# A minibinder on the N-terminal face of thioredoxin

The most distinctive residue of this site on thioredoxin, a small redox protein, was a phenylalanine in the first short helix. Its ring lay among several leucines, next to the protein's N-terminal strand. The binding partner was an 80-residue minibinder, mutated one position at a time, with each variant compared against the baseline, the best design up to that point. All structures and outcomes here were computed by a prediction model, and none was measured at the bench.

Target sequence: MATTRQFSSFSDLLATTDKPLLVDFYADWCGPCRMMAPILEQVKKHLKSEVEVVKIDSERYPQLSSQYHVQALPTLILFHRGREVQRWEGVQPPEVLIDAIRRL

Starting binder: SRYRIDLEGEDGKIYTLTFSKDGYSSENPKGLAEYLRKNVKFPEDEDDEFPFIVDIALKMYRYAGLDPMKVKITIHEFDN

Here is the predicted structure of the unmutated complex.
């Protein structure tokens, strides 16, 4: 099957998934951000196909950081069906993220 | 699956990348396909394909020098 989808912007692309979407804004210089990588792997392993996890480099894509009002790193934003439902600043344990996703 | 992503720049120029498990192809933006062939592997797990497509799109915006918040993106997905 072949499908074509057009989006006015990158943010409309992110809204295409029906799954909960967890977005991690990070930077290479951000020490605490590196702690999130293994945590996000645990979240992915636990939830598997129930969640999409996307990482965005805030230095490479400052337009996105600005659009989503990211003021600290790491920032994690949970979207569902194109709407922001929750966000966190700073390192979060996997249980917090998993519980929030499961409540959707 | 096999994908093609098109970006339409404000100057009317079209940037295109085609990619799948079998490789990457692009005339514009220049250098992206070669970088991806060398450094980036198409995911083996279907659950990783959406985040992969998002990452590819971001790289296209960056290599083309385009603003991801302003520039239309078209994604074609083809069955194998």
């Amino acid at each position: 099957m072949a499908t074509t989808r057009q989006f006015s912007s990158f943010s409309d692309l992110l809204a295409t998934t029906d799954k909960p979407l967890l977005v991690d804004f990070y930077a290479d210089w951000c020490g605490p951000c590196r702690m999130m990588a293994p945590i996000l792997e645990q979240v992915k392993k636990h939830l598997k196909s129930e969640v999409e996890v996307v990482k965005i480099d805030s230095e490479r894509y400052p337009q996105l950081s600005s659009q989503y009002h990211v003021q600290a790193l790491p920032t994690l934003i949970l979207f569902h069906r194109g709407r922001e439902v929750q966000r966190w600043e700073g390192v979060q344990p996997p249980e917090v993220l998993i519980d929030a996703i499961r409540r959707l | 699956s096999r994908y093609r992503i098109d970006l339409e720049g404000e100057d009317g120029k079209i940037y295109t990348l085609t990619f799948s498990k079998d490789g990457y192809s692009s005339e514009n933006p220049k250098g992206l396909a070669e970088y991806l062939r060398k450094n980036v592997k198409f995911p083996e797990d279907e659950d990783d394909e959406f985040p992969f497509i998002v990452d590819i799109a971001l790289k296209m915006y960056r290599y083309a020098g385009l603003d991801p918040m302003k520039v239309k993106i078209t994604i074609h997905e083809f069955d194998n």

In the starting model, the binder's second helix lay across that phenylalanine, target F10, and the nearby L14. The following loop passed over target Q63 and L64, and the binder's fourth strand ran antiparallel to target residues M1 through F7.

## The loop and helix around target F10

V71A, in the binder's loop, left predicted binding essentially unchanged. Valine had only grazed target S8 and S9, and alanine did the same, so the missing methyl groups had apparently contributed little. Elsewhere, binder Y61 gained a hydrogen bond to the target F10 backbone, while binder D48 lost its salt bridge to target K44. The baseline kept valine.

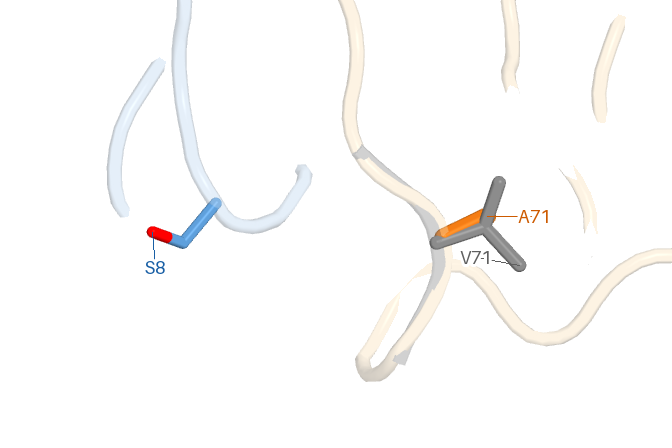
V71A beside target S8, with the old side chain in gray, the new one in orange and target residues in blue. Dashes in these pictures mark polar contacts in a single prediction; a bond that most other predictions lack is treated as absent in the text.

Y61L, in the binder's helix, was predicted to strengthen binding. Leucine rested against target F10, as tyrosine had, but the adjoining loop settled differently. Binder V71 formed a backbone hydrogen bond with target S9, and binder M69 exchanged its contact with target L64 for one with S11. The hydrogen bond from binder T74 to target Q6 disappeared. The smaller side chain may have let the loop approach the target while still covering the ring. Y61L entered the baseline.

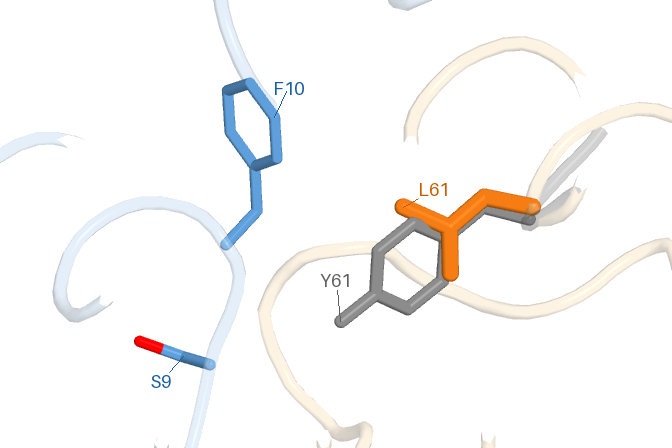
Y61L with target S9 and F10.

L58W was expected to reduce affinity sharply. Leucine had touched target F10 and Y61 and made a hydrogen bond involving the backbone with the latter. Tryptophan lost that bond but reached farther, to target I56 and L64, and binder R62 found a salt bridge with target D57. Meanwhile, binder P68 lost its packing against target F10, Q63 and L64. The indole probably took space the loop needed, and the baseline retained leucine.

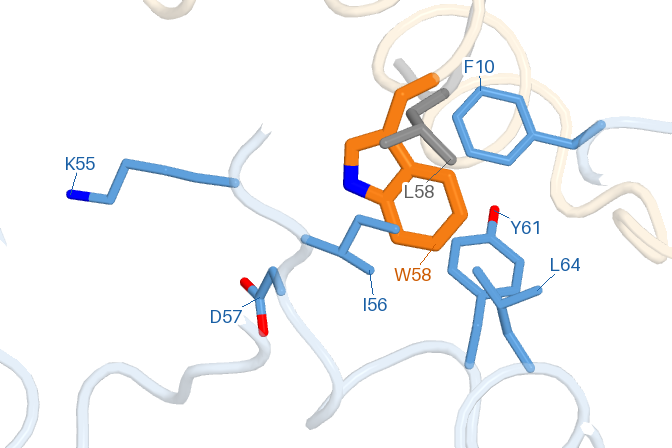
L58W among target F10, I56, D57, Y61 and L64.

## The helix over target L14

Shrinking a side chain near the start of the helix, F50V, was predicted to weaken binding greatly. The phenylalanine had spanned target L14, T17 and E52, whereas valine reached only E52. Binder I75 also came away from target L13. Valine is hydrophobic, but it seemed too short to cover this patch, and it was not kept.

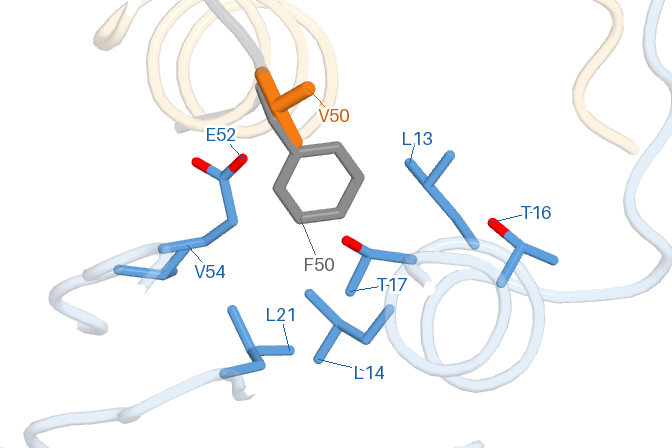
F50V facing target L13, L14, T17 and E52.

With F50K, expected affinity again fell steeply. Lysine touched target E52 without forming a salt bridge, and it left L14 and T17 uncovered. Binder V54, P68 and M69 also lost contacts with target L14, F10 and S11, respectively. Both replacements suggested that this position needed a broad nonpolar surface, which neither a short branch nor a flexible, charged chain supplied. F50 stayed.

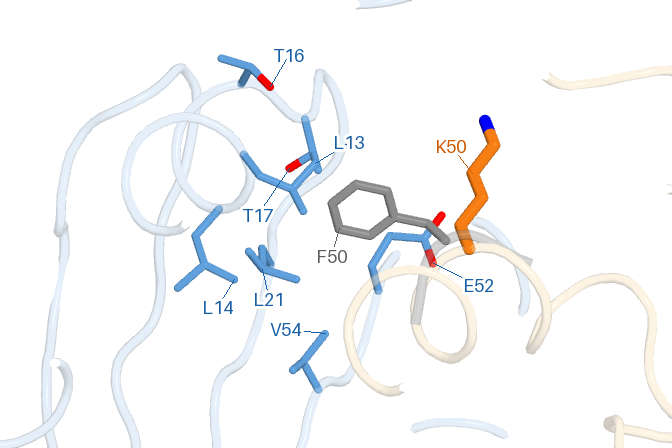
F50K near target L14, T17 and E52.

## The rim at target R60 and Y61

K59Y made no appreciable difference to predicted binding. Lysine had just brushed target Y61, while tyrosine formed a hydrogen bond with target R60, and the bond between binder T74 and target Q6 returned. A hydrogen bond at the rim competes with water, which may be why it brought so little. The baseline was unchanged.

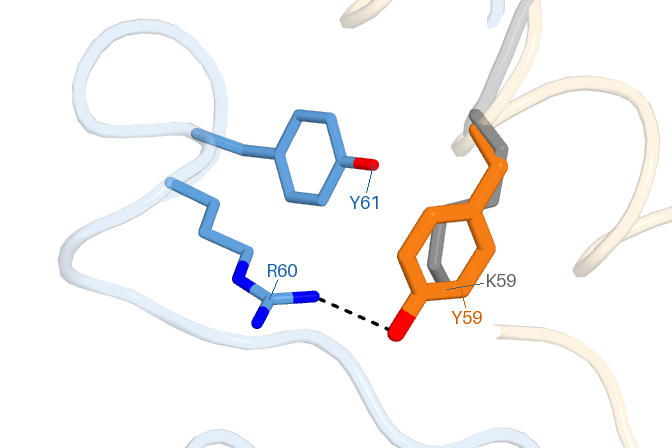
K59Y next to target R60 and Y61.

L58Q was predicted to weaken binding. Glutamine preserved leucine's contacts with target F10 and Y61, reached I56, and added hydrogen bonds to the backbone of target K55 and D57. Binder F50 picked up target V54, but binder M69 lost target S11 and binder I75 lost L13. The new bonds may not have repaid the cost of burying an amide. Together with the tryptophan result, this pointed to a space suited to a medium-sized aliphatic residue, and L58 remained.

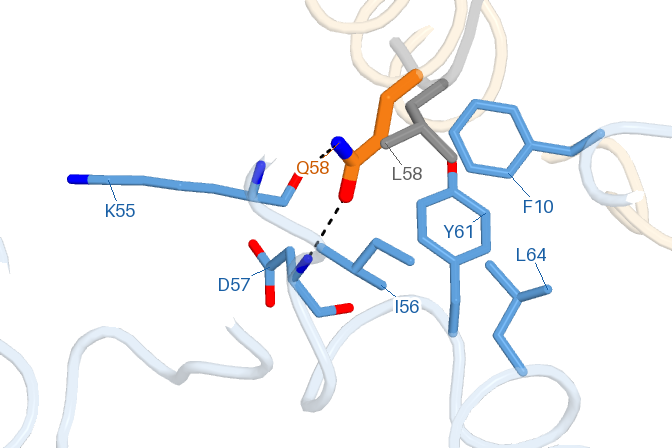
L58Q with target F10, K55, I56, D57 and Y61.

The charge reversal R62D was expected to reduce affinity. The binder's arginine had lain against target R60 and Y61, close to R60's positive charge but hydrogen-bonded to its backbone. Aspartate still touched both residues and replaced that bond and the like-charge pairing with a salt bridge, while binder M69 lost target S11. The contacts did not readily explain the decline, though aspartate offers less surface and is less comfortable in a helix. Arginine was retained.

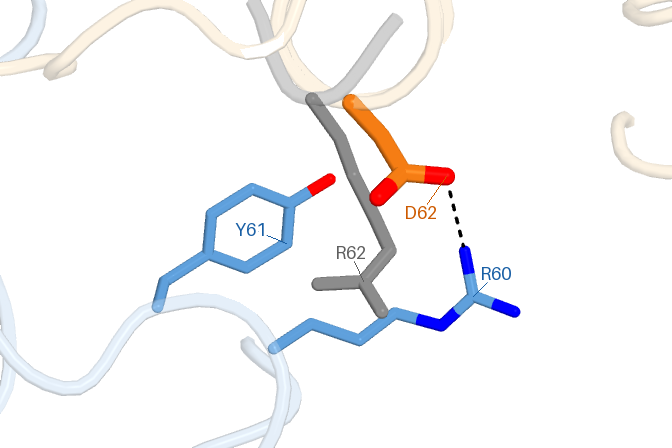
R62D opposite target R60 and Y61.

## The hydrophobic patch from the loop, strand and helix

A large loss of predicted binding followed P68E. Proline had nestled against target F10, Q63 and L64, with a backbone hydrogen bond to F10. Glutamate kept the bond and the L64 contact but gave up the other packing, and neighboring binder M69 left target S11. The mutation probably loosened the loop as well as placing a charge beside nonpolar residues. The baseline kept proline.

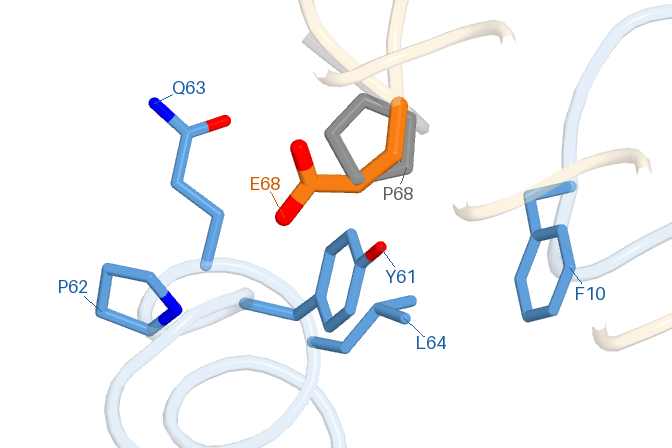
P68E near target F10, Q63 and L64.

On the binder's strand, I75Y was predicted to weaken binding. The backbone hydrogen bond to target R5 survived, but tyrosine made neither of isoleucine's side-chain contacts, with target F7 and L13. Its long, flat ring apparently could not fit where the compact branched residue had sat, so I75 stayed.

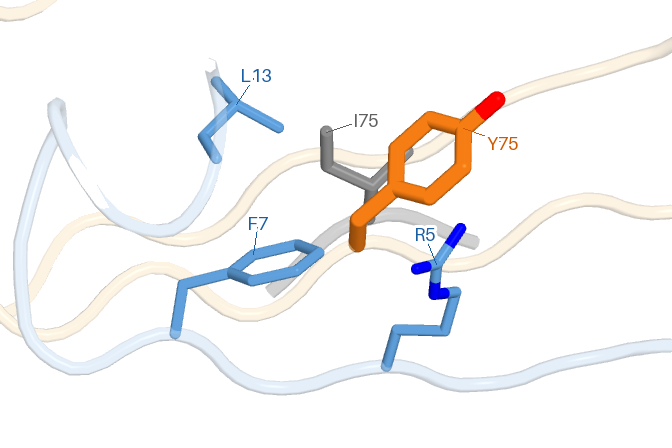
I75Y alongside target R5, F7 and L13.

Back on the helix, V54T was expected to enhance affinity. The binder's valine had touched target F10, L14 and V54. Threonine, nearly the same shape, kept F10 and L14 and traded target V54 for L13, while binder T74 regained its hydrogen bond to target Q6. The new hydroxyl showed no hydrogen bond to the target, so a subtle repacking was a likelier explanation than polar recognition. V54T joined Y61L in the baseline.

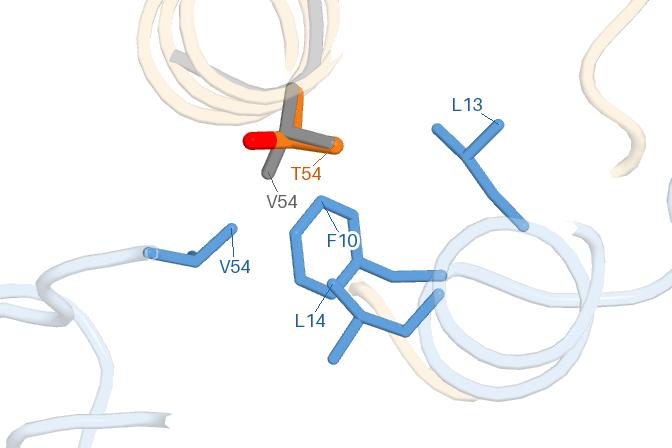
V54T against target F10, L13, L14 and V54.

## The paired strands and the nearby rim

H76N was predicted to weaken binding severely. Like histidine, asparagine touched target T4 and formed a hydrogen bond with it, so the local contacts offered no explanation. The differences lay along the binder's helix, where D47 left target S49, D48 lost its salt bridge to target K44, and F50 came off target L14. Binder T54 now bonded to target E52 and touched target V54. The binder appeared to have shifted as a whole, and the variant was set aside.

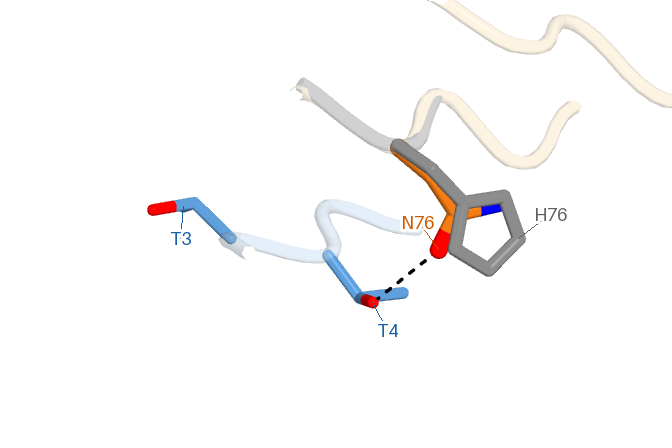
H76N by target T3 and T4, with the old binder superimposed on the new pose.

For D79I, near the binder's C-terminus, expected affinity stayed about level. Isoleucine maintained the backbone hydrogen bond with target M1 but lacked aspartate's packing against that residue. At this end of the pairing, side-chain identity seemed to matter little. The baseline continued with aspartate.

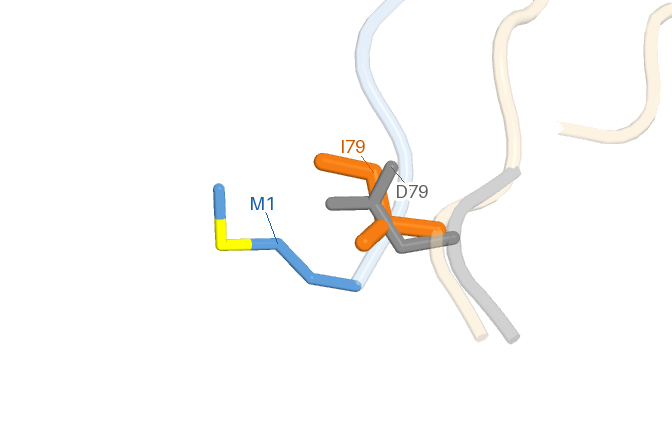
D79I beside target M1.

H76Q was expected to reduce affinity markedly. Glutamine also kept the contact and hydrogen bond with target T4, yet the binder's helix lost the same interactions with target S49, K44 and L14 as in the asparagine variant. Binder T54 again bonded to target E52, and a new salt bridge joined binder D45 to target K48. Since amides of both lengths gave a similar shift, the histidine ring may have helped set the binder's orientation, although how was unclear. H76 was retained.

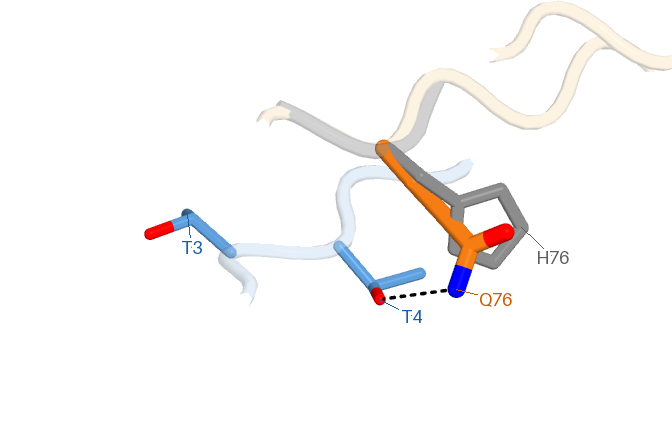
H76Q by target T3 and T4, with the old binder overlaid on the new pose.

At the rim, R62S was predicted to weaken binding. Serine removed the like-charge pairing with target R60, but also the packing against it, leaving only target Y61 in contact. Binder F50 lost its contact with target T16 too. Both serine and aspartate had relieved the apparent repulsion and fared worse, suggesting that arginine's long side chain was worth more than its charge cost. R62 stayed.

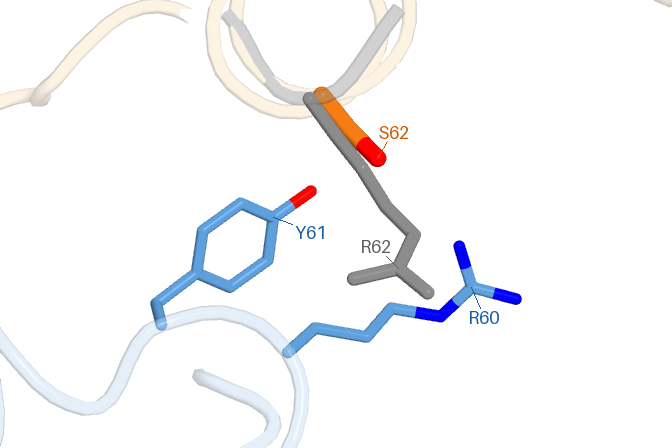
R62S facing target R60 and Y61.

T74H lowered the expected affinity. Histidine still leaned against target Q6 but lacked threonine's hydrogen bond to it, and the distant salt bridge between binder D48 and target K44 was lost. Because that hydrogen bond had come and gone in other variants, the loss of threonine's strand-favoring branched shape may also have mattered. The baseline kept T74.

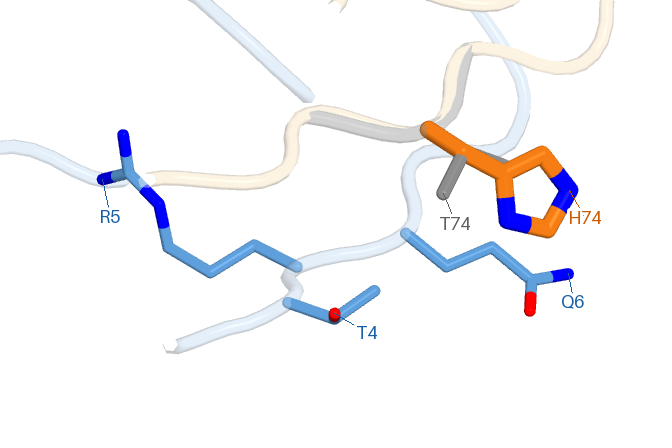
T74H across from target T4, R5 and Q6.

## The whole interface

The best design carried Y61L+V54T. It was predicted to bind far more strongly than the starting binder, and its interface was modelled with confidence.

Final binder: SRYRIDLEGEDGKIYTLTFSKDGYSSENPKGLAEYLRKNVKFPEDEDDEFPFITDIALKMLRYAGLDPMKVKITIHEFDN

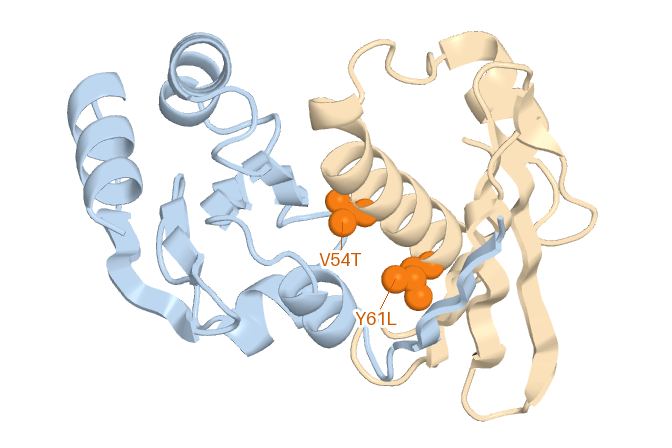
The final complex, with the target in pale blue, the binder in pale orange and the side chains that differ from the start as orange spheres.

The predictions favored a closely fitted cover over target F10, L13 and L14. On the binder's helix, that meant a broad aromatic residue at 50, a small branched one at 54, with threonine ahead of valine, and leucines at 58 and 61. Proline at 68 suited the loop against target Q63 and L64, while a long arginine at 62 was preferred even beside target R60.

Along the target's N-terminal strand, the predictions favored backbone pairing supported by binder T74 opposite Q6, I75 against F7 and L13, and H76 opposite T4. Binder positions 59, 71 and 79 tolerated the substitutions tried. The changes to avoid were larger rings at 58, 74 or 75, charges at 50 or 68, amides at 58 or 76, and shorter side chains at 50 or 62. An added hydrogen bond or salt bridge was not enough to improve predicted binding when the surrounding packing suffered.